Substitutions in a nanobody designed against a Bacteroidales serine O-acetyltransferase

The target, a serine O-acetyltransferase from Bacteroidales, had the sequence: MKAYWWYRYYKLGVKLGFTIGYNSLGYGVLIPHHGTIVVNGNARVGNFAVLHTCTCIAGKKEIGDYLYFSTGSQIVGNINLGDGITVASHSLVNHSEDSNLLLAGVPAVVKRLNYTKWPETDRVYNSRVQRVKTLFNRFYS

The starting nanobody had the sequence: QVQLVESGGALVQPGGSLRLSCAASGFSIKYYRSRWYRQAPGKEREWVAGMWPDGDFTSYEDSVKGRFTISRDDARNTVYLQMNSLKPEDTAVYYCNVKDFNEYWGQGTQVTVSS

Predicted structure:
């Protein structure tokens, strides 16, 4: 049974242009636009990630909650990122960073400290976040 | 009542071993990221080890890597920290933390490594 659903998941990924490990993403992921997204099966990304198109998370790594991962960017290497990381468009992150940062460039560097993109500043996104939390507490508490 | 209770802290000699337990009640620990933190006197609390819900991904702070092992028993709703080759620098209050949408902390358990 497990192999059957893995195969179905794989085939859907081929159809949609996704290569995403089945345990790699937390709850409440937002994919605003269709397109190619790659997330390594040995990566772990927290809740409420926003994954734009043409993004890649390669290799083993731990990334916290509220990742905002902008179009054309990559996170590579055996590195770790904290919560609330924002990666600007067309950027390459290749080293570990703490939380609440804006990263940009090739290779990416910290552009802003104490930077928070969402969900607290976007009303529609924050509403979705609260709904997902309510459902989790209802079914998994 | 949601609760995390640590136990197992003790006074041990350098080179000794100790296993800490963190028993959860009021929720299923297997759906949460489980972590251990520690705080030595006069220092800020620091992360020590973590485990993701599926149990396949564990991570460790560099100074404890190879000596400490985080594990989880879903049937007992309990997270463990096995600490081997203990050093005086490991002396601290150890805190259990679980996080997903909700974040819960235990009260802490004292580990003292002294001759």
């Amino acid at each position: 049974m497990k192999a059957y659903w893995w195969y179905r998941y794989y085939k859907l990924g081929v159809k949609l242009g996704f290569t995403i490990g089945y345990n790699s993403l937390g709850y409440g992921v937002l994919i605003p636009h269709h397109g190619t997204i790659v997330v390594n099966g040995n990566a772990r990304v927290g809740n409420f990630a926003v994954l734009h198109t043409c993004t890649c998370i390669a290799g083993k790594k731990e990334i916290g909650d509220y990742l905002y991962f902008s179009t054309g960017s990559q996170i590579v290497g055996n590195i770790n990122l904290g919560d609330g990381i924002t990666v600007a468009s067309h950027s390459l992150v290749n080293h570990s960073e703490d939380s609440n940062l804006l990263l940009a460039g090739v290779p990416a560097v910290v552009k802003r400290l104490n930077y928070t993109k969402w969900p607290e500043t976007d009303r529609v996104y924050n509403s979705r976040v609260q709904r997902v939390k309510t459902l989790f507490n209802r079914f998994y508490s | 009542q949601v609760q995390l209770v640590e136990s197992g802290g003790a006074l041990v000699q350098p080179g000794g071993s100790l296993r800490l337990s963190c028993a959860a009640s009021g929720f299923s620990i297997k759906y949460y990221r489980s972590r251990w933190y520690r705080q030595a006197p006069g220092k800020e609390r620091e992360w020590v080890a973590g485990m993701w819900p599926d149990g396949d991904f564990t991570s460790y702070e560099d100074s404890v890597k190879g000596r400490f092992t985080i594990s989880r028993d879903d049937a007992r709703n309990t997270v463990y920290l096995q600490m081997n080759s203990l050093k005086p620098e490991d002396t601290a209050v150890y805190y259990c933390n679980v996080k997903d949408f909700n974040e819960y902390w235990g009260q802490g358990t004292q580990v003292t490594v002294s001759s």

The site combined strand residues of the target (R44, V45, K61, E62), neighbouring loops (including N47, F48, D65 and D83) and a C-terminal helix bearing F136 and Y140. Initially, the binder's CDR2 lay against the strands, while CDR1 and CDR3 reached the acidic loops and the helix. Residues are numbered sequentially along each chain, not by an antibody scheme.

All structures and binding outcomes were predicted in silico, the latter from a model's interface score, and none was measured. Each mutant was built on and compared with the baseline, the best design up to that point. Substitutions always refer to the binder.

(1) F57L+K99R+N102D was predicted to bind far worse than the starting design. Binder F57 had rested against target R44, K60, K61 and E62, while K99 had formed salt bridges with target D65 and D83, and N102 a hydrogen bond with target N137. The mutant could not be placed reliably, and no single substitution could be blamed.

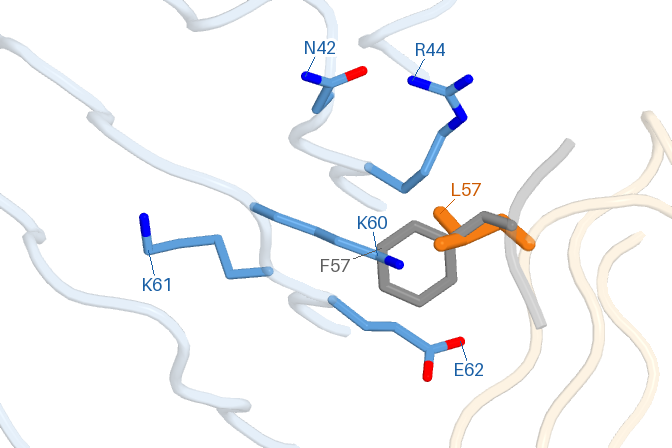
F57L beside target R44, K60, K61 and E62, with the old side chain in gray, the new in orange and target residues in blue. Here and below, any dashes link polar atoms that lie close in one sampled model; the discussion ignores those that don't recur across predictions.

(2) With W52F+K99R, the modelled interface deteriorated sharply. Binder W52 had covered target R44, V45 and G46 and hydrogen-bonded to target E62. Phenylalanine offers less surface and no side-chain donor, but the bulkier arginine at 99, shared with mutant 1, may equally explain why no dependable pose emerged.

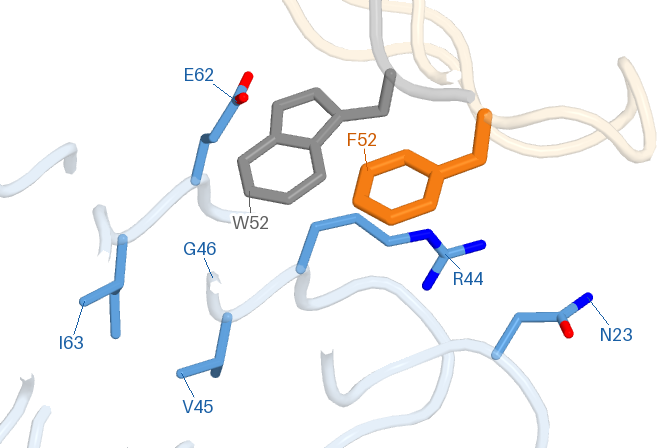
W52F among target R44, V45, G46 and E62.

(3) R33K alone was predicted to be strongly deleterious. Binder R33, in CDR1, had formed a salt bridge with target D65. Lysine preserved the charge, yet the binding mode became uncertain, suggesting that the position needed arginine's reach or the multiple donors of its guanidinium group.

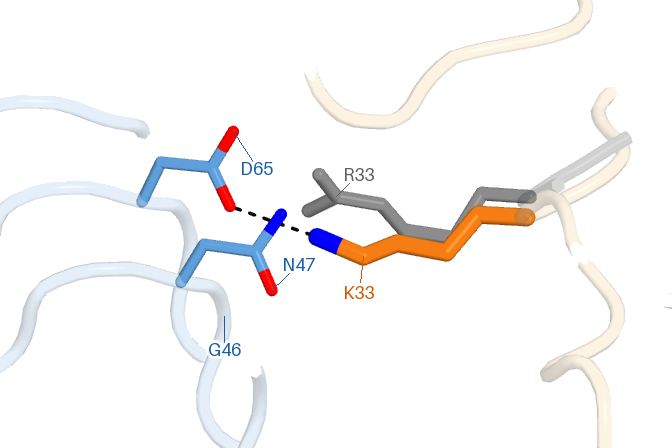
R33K near target G46, N47 and D65.

(4) Y31T+N102S was far inferior by the score. Both residues had faced the target helix, binder Y31 lying against its F136 and Y140 and binder N102 hydrogen-bonding to its N137. The shorter replacements may have fallen short of this surface, although there was no trustworthy structure in which to check.

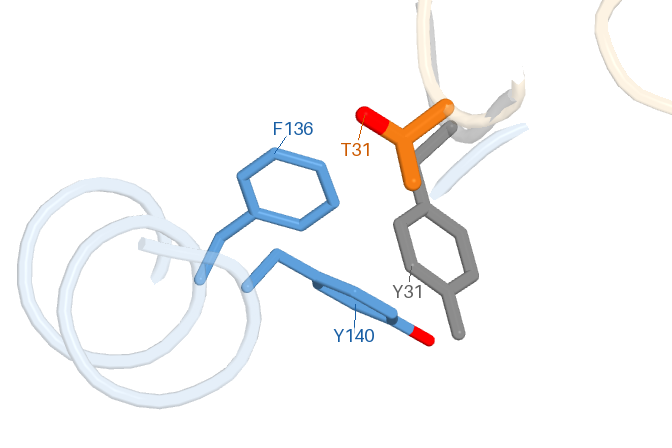
Y31T next to target F136 and Y140.

(5) F57L+S59A, both in CDR2, was predicted to be highly damaging. It removed an aromatic ring from the long side chains of target R44, K60, K61 and E62, together with a hydroxyl that had bonded to target E62. Either loss could have left the binder without a well-defined placement.

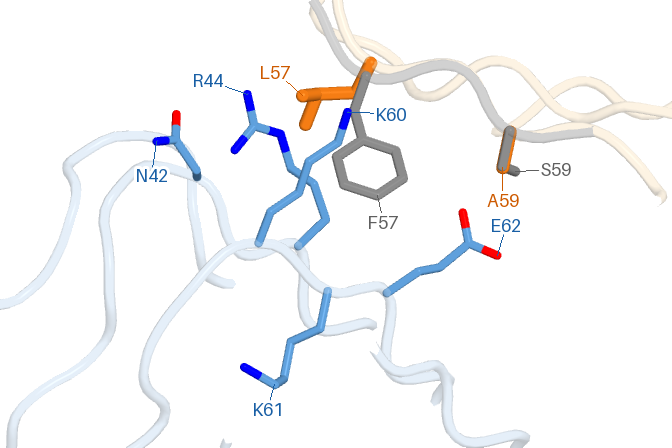
F57L+S59A laid onto the baseline pose, with target R44, K60, K61 and E62.

(6) S28P+Y32R+D56N was predicted to bind better and became the baseline. Where serine had only grazed target Y140, binder P28 packed against both Y140 and S141. Binder R32 kept the contact with target F136 and added a hydrogen bond to the backbone of target Y140, plausibly because arginine suits the exposed carbonyls at a helix end. Position 56 remained marginal to target R44. Elsewhere, binder R33 switched from target D65 to E62, D100 lost its bond to target N47, and F101 left target V132. A closer fit to the helix end may explain the gain, though no substitution was isolated.

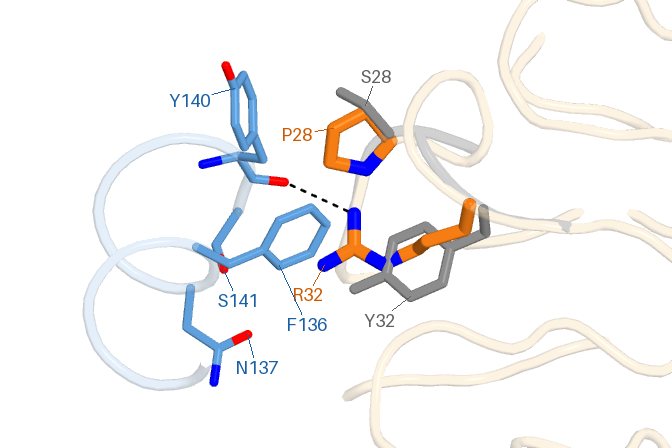
Y32R and S28P with target F136, N137, Y140 and S141.

(7) K99A+D100N improved the modelled interface and was carried forward. Alanine gave up the salt bridges to target D65 and D83, while binder N100 regained the hydrogen bond to target N47 and stayed against target F136. The pose shifted: binder R33 left target E62 and paired with target D83, and binder R35 gained a salt bridge with target E62 and a hydrogen bond to target N80. Binder W52 and D54 lost hydrogen bonds to target E62 and N23, respectively. The arginines apparently compensated for the lysine, and neutralising position 100 may have eased repulsion from the acidic loops.

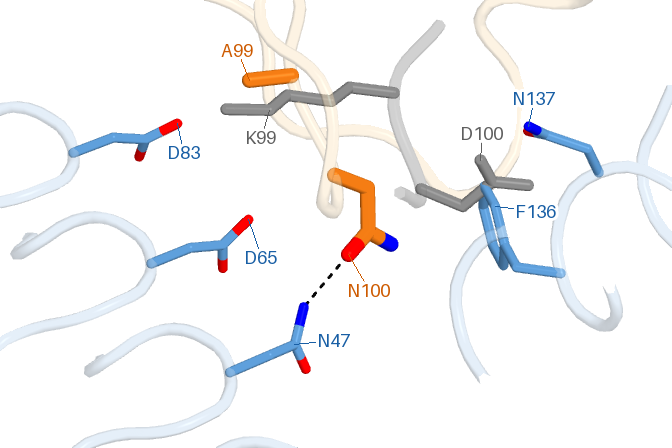
D100N and K99A with target N47, D65, D83 and F136.

(8) P53K+N100D+E103D was markedly inferior to the new baseline by the score. Binder K53 only brushed target N47. Binder D100 kept the asparagine's contacts but brought a negative charge near target D65, and D103 lost a hydrogen bond to target S99 while remaining near target D83. Binder Y31 also left target F136, and R35 left target N80. The two aspartates seemed the likelier cause, since both faced like charges.

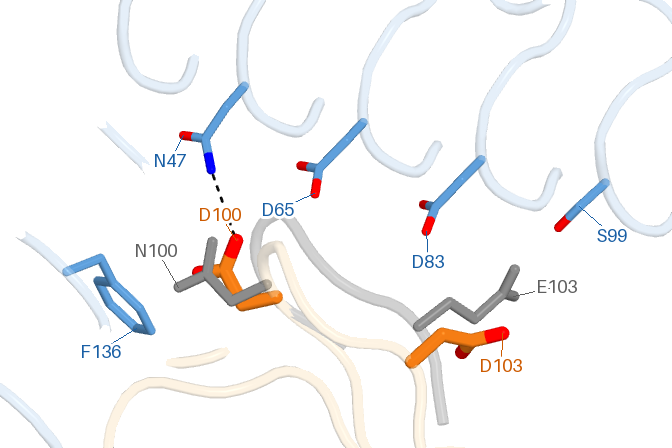
N100D and E103D with target N47, D65, D83 and S99.

(9) Y31V+F57T+N100G was predicted to be severely deleterious. Each CDR lost a contacting side chain: Y31 from target F136 and Y140, F57 from target N42, R44, K60 and E62, and N100 from target N47 and F136. No convincing complex resulted, perhaps because so much packing surface disappeared at once.

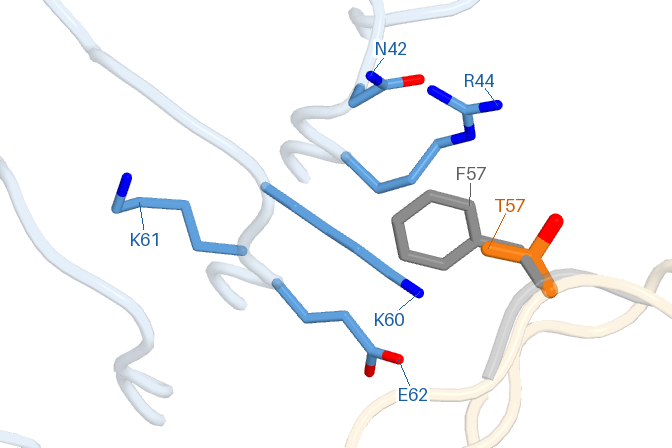
F57T superimposed on the baseline pose, near target N42, R44, K60 and E62.

(10) On its own, E103D was predicted to bind worse. Shortening this CDR3 side chain by one methylene broke the hydrogen bond to target S99 but left the charge close to target D83. A new bond from binder N102 to target N137 did not make up the difference. Glutamate's extra reach thus appeared to offset an unfavourable electrostatic setting.

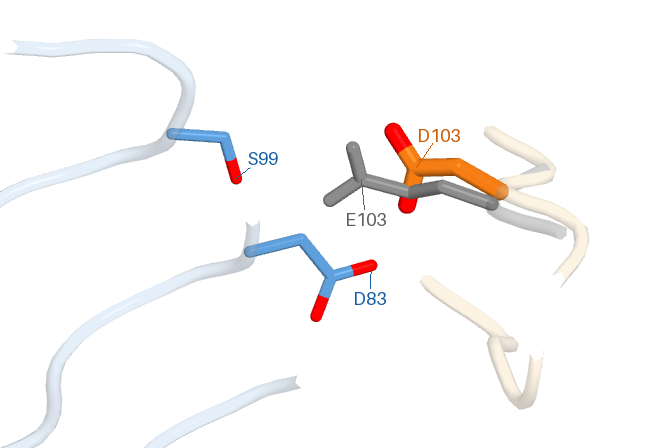
E103D with target D83 and S99.

(11) The modelled interface deteriorated greatly with Y31T+R35Y. Binder R35 had paired with target E62, packed and hydrogen-bonded with target N80, and bonded to the backbone of target L81. A neutral tyrosine could hardly reproduce that network. However, binder Y31 also lost its ring from the target helix, and the unresolved pose left their shares unclear.

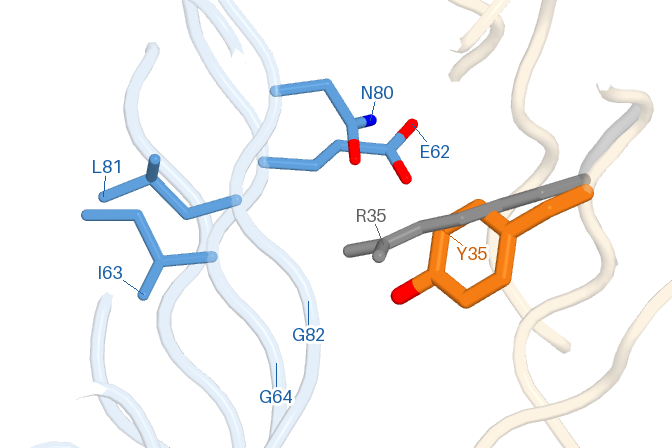
R35Y laid onto the baseline pose, beside target E62, N80 and L81.

(12) F101S was predicted to be very damaging. Binder F101 had sat between the target's loop residues N47 and F48 and its helix residues V132, K133 and F136, with backbone hydrogen bonds to target D65 and Y66. Serine could not fill that space, and the loss of a reliable pose from this substitution alone suggested that the ring was a hydrophobic anchor.

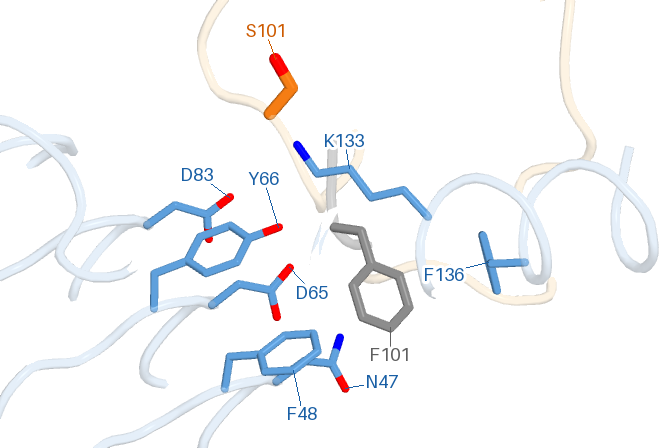
F101S overlaid on the baseline pose, among target N47, F48, K133 and F136.

(13) By the score, P28R was far inferior. The proline had packed against target Y140 and S141, and it may also have held CDR1 in shape by restricting the backbone. A long, flexible arginine would not provide that restraint, and the mutant had no clear binding mode.

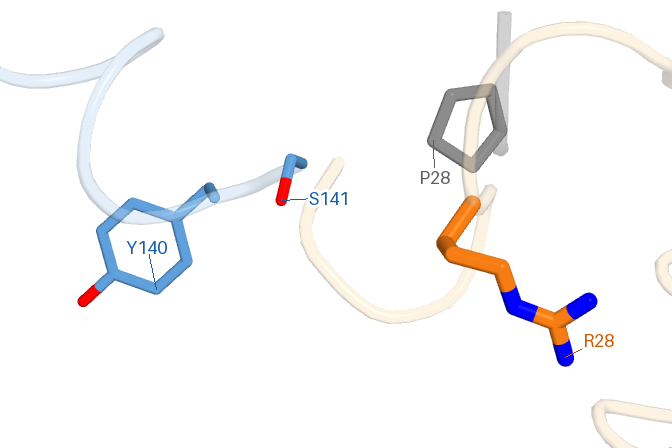
P28R beside target Y140 and S141.

(14) K30R+N100D+E103D was predicted to bind much worse. Binder K30 had made no consistent target contact, whereas N100 had bonded to target N47 and E103 to target S99. Although the mutant's placement was uncertain, it shared both aspartates with mutant 8, again suggesting that they suited the acidic surface poorly.

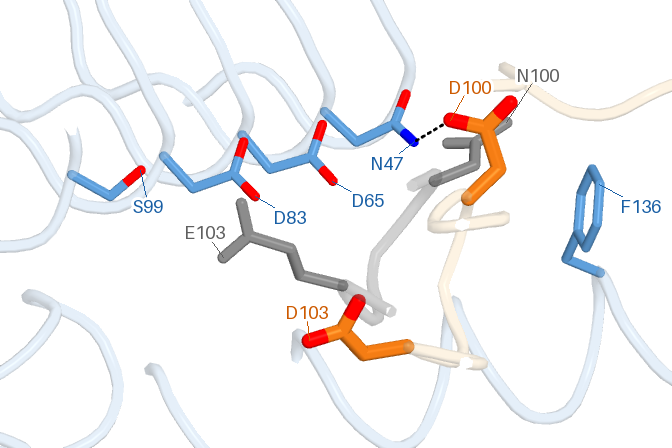
N100D and E103D near target N47, D65, D83, S99 and F136.

(15) R33N+R35K+M51L was predicted to be highly deleterious. In the baseline, binder R33 had formed salt bridges with target D65 and D83, and R35 had engaged target E62, N80 and L81, while M51 had only skimmed target E62. Replacing both arginines was the most plausible reason that no credible pose remained, although the three substitutions were not separated.

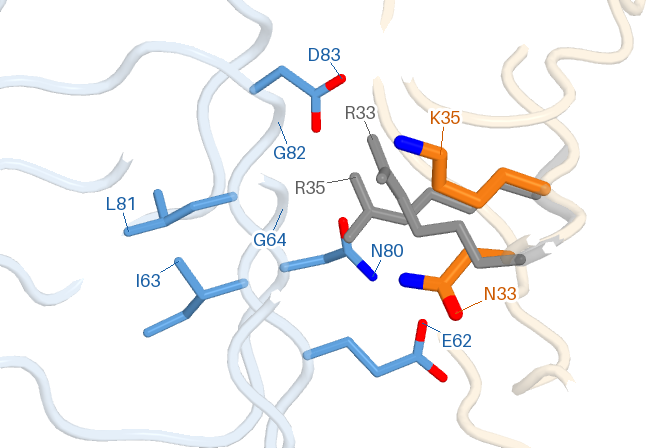
R35K and R33N laid onto the baseline pose, with target E62, N80, L81 and D83.

(16) F57D caused a large deterioration of the modelled interface. The aspartate formed a salt bridge with target R44 but gave up the ring's packing across target N42, R44, K60 and E62. Binder R35 also lost its hold on target E62 and N80. One new ion pair seemed a poor exchange for broad packing that may have positioned other contacts.

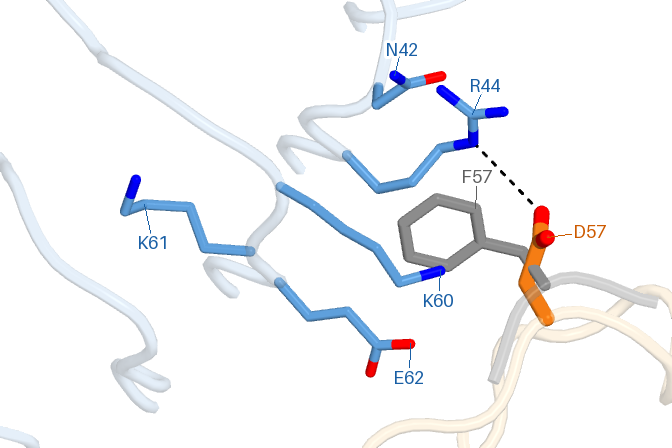
F57D among target N42, R44, K60 and E62.

(17) P53K alone was predicted to be beneficial and was retained. Proline had made no steady contact, whereas the lysine reached from CDR2 to donate a hydrogen bond to target N47. Binder F101 gained packing against target Y27, although Y31 left target F136 and S59 lost its bond to target E62. This result supported attributing the decline of mutant 8 to its aspartates.

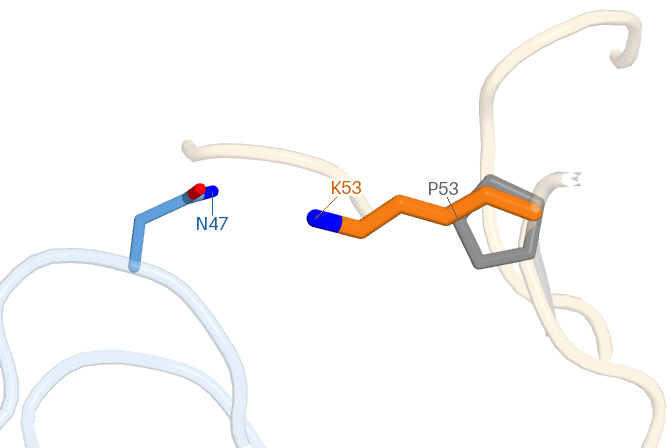
P53K next to target N47.

(18) R32N+F101Y was predicted to bind far worse than this baseline. Binder N32 kept neither of arginine's contacts, with target F136 and the Y140 backbone. Binder Y101 touched only target K133, perhaps because its hydroxyl fitted poorly in the largely nonpolar recess. Binder P28 also left target S141, and M51 lost a backbone bond to target E62. Either substitution could have driven the decline.

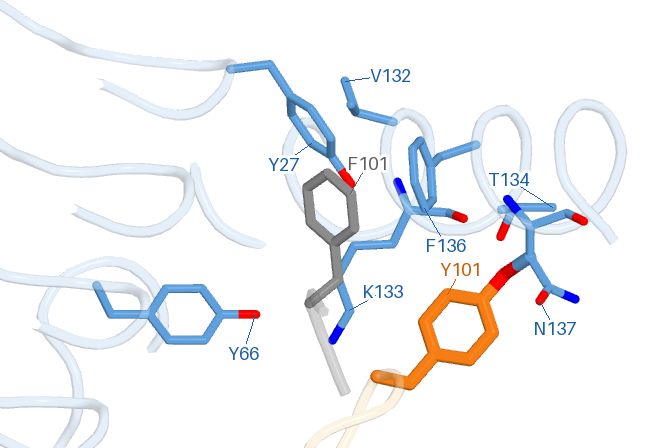
F101Y with target Y27, Y66, V132, K133 and F136.

The best design was mutant 17, which carried S28P+Y32R+P53K+D56N+K99A+D100N. It had a confidently modelled interface and was predicted to bind far better than the starting nanobody. Its sequence was: QVQLVESGGALVQPGGSLRLSCAASGFPIKYRRSRWYRQAPGKEREWVAGMWKDGNFTSYEDSVKGRFTISRDDARNTVYLQMNSLKPEDTAVYYCNVANFNEYWGQGTQVTVSS

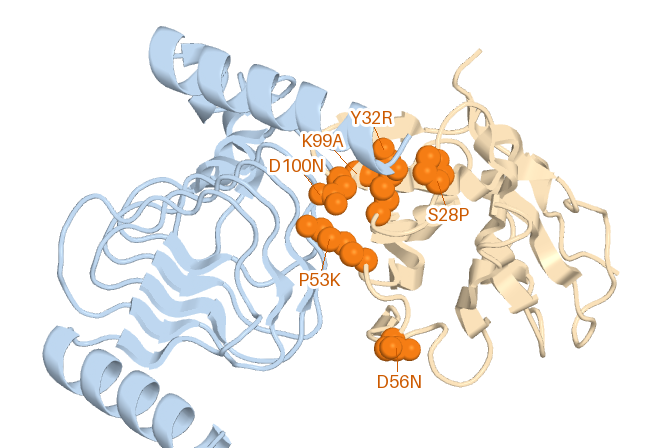
The final complex, with the target in pale blue, the binder in pale orange and side chains differing from the start as orange spheres.

Overall, the predictions favoured aromatic packing at binder positions 101, 57 and probably 52: phenylalanine between target F48 and the helix, and phenylalanine and tryptophan around target R44 and E62. At the helix end they favoured binder P28, Y31 and R32, although the last two were only varied alongside other substitutions. The framework extended the interface, with binder W47 against target I79 and N80, and binder R45 and W105 meeting target D98.

Against the acidic surface, the predictions favoured arginines at binder positions 33 and 35, paired with target D83 and E62, while lysine at 99 was dispensable when position 100 became asparagine. They also favoured hydrogen bonds from binder K53 and N100 to target N47, and a glutamate at 103 long enough to reach target S99. The changes they disfavoured were shrinking the aromatic residues, replacing the arginines even with lysine, and placing aspartate at binder positions 57, 103 or, less certainly, 100.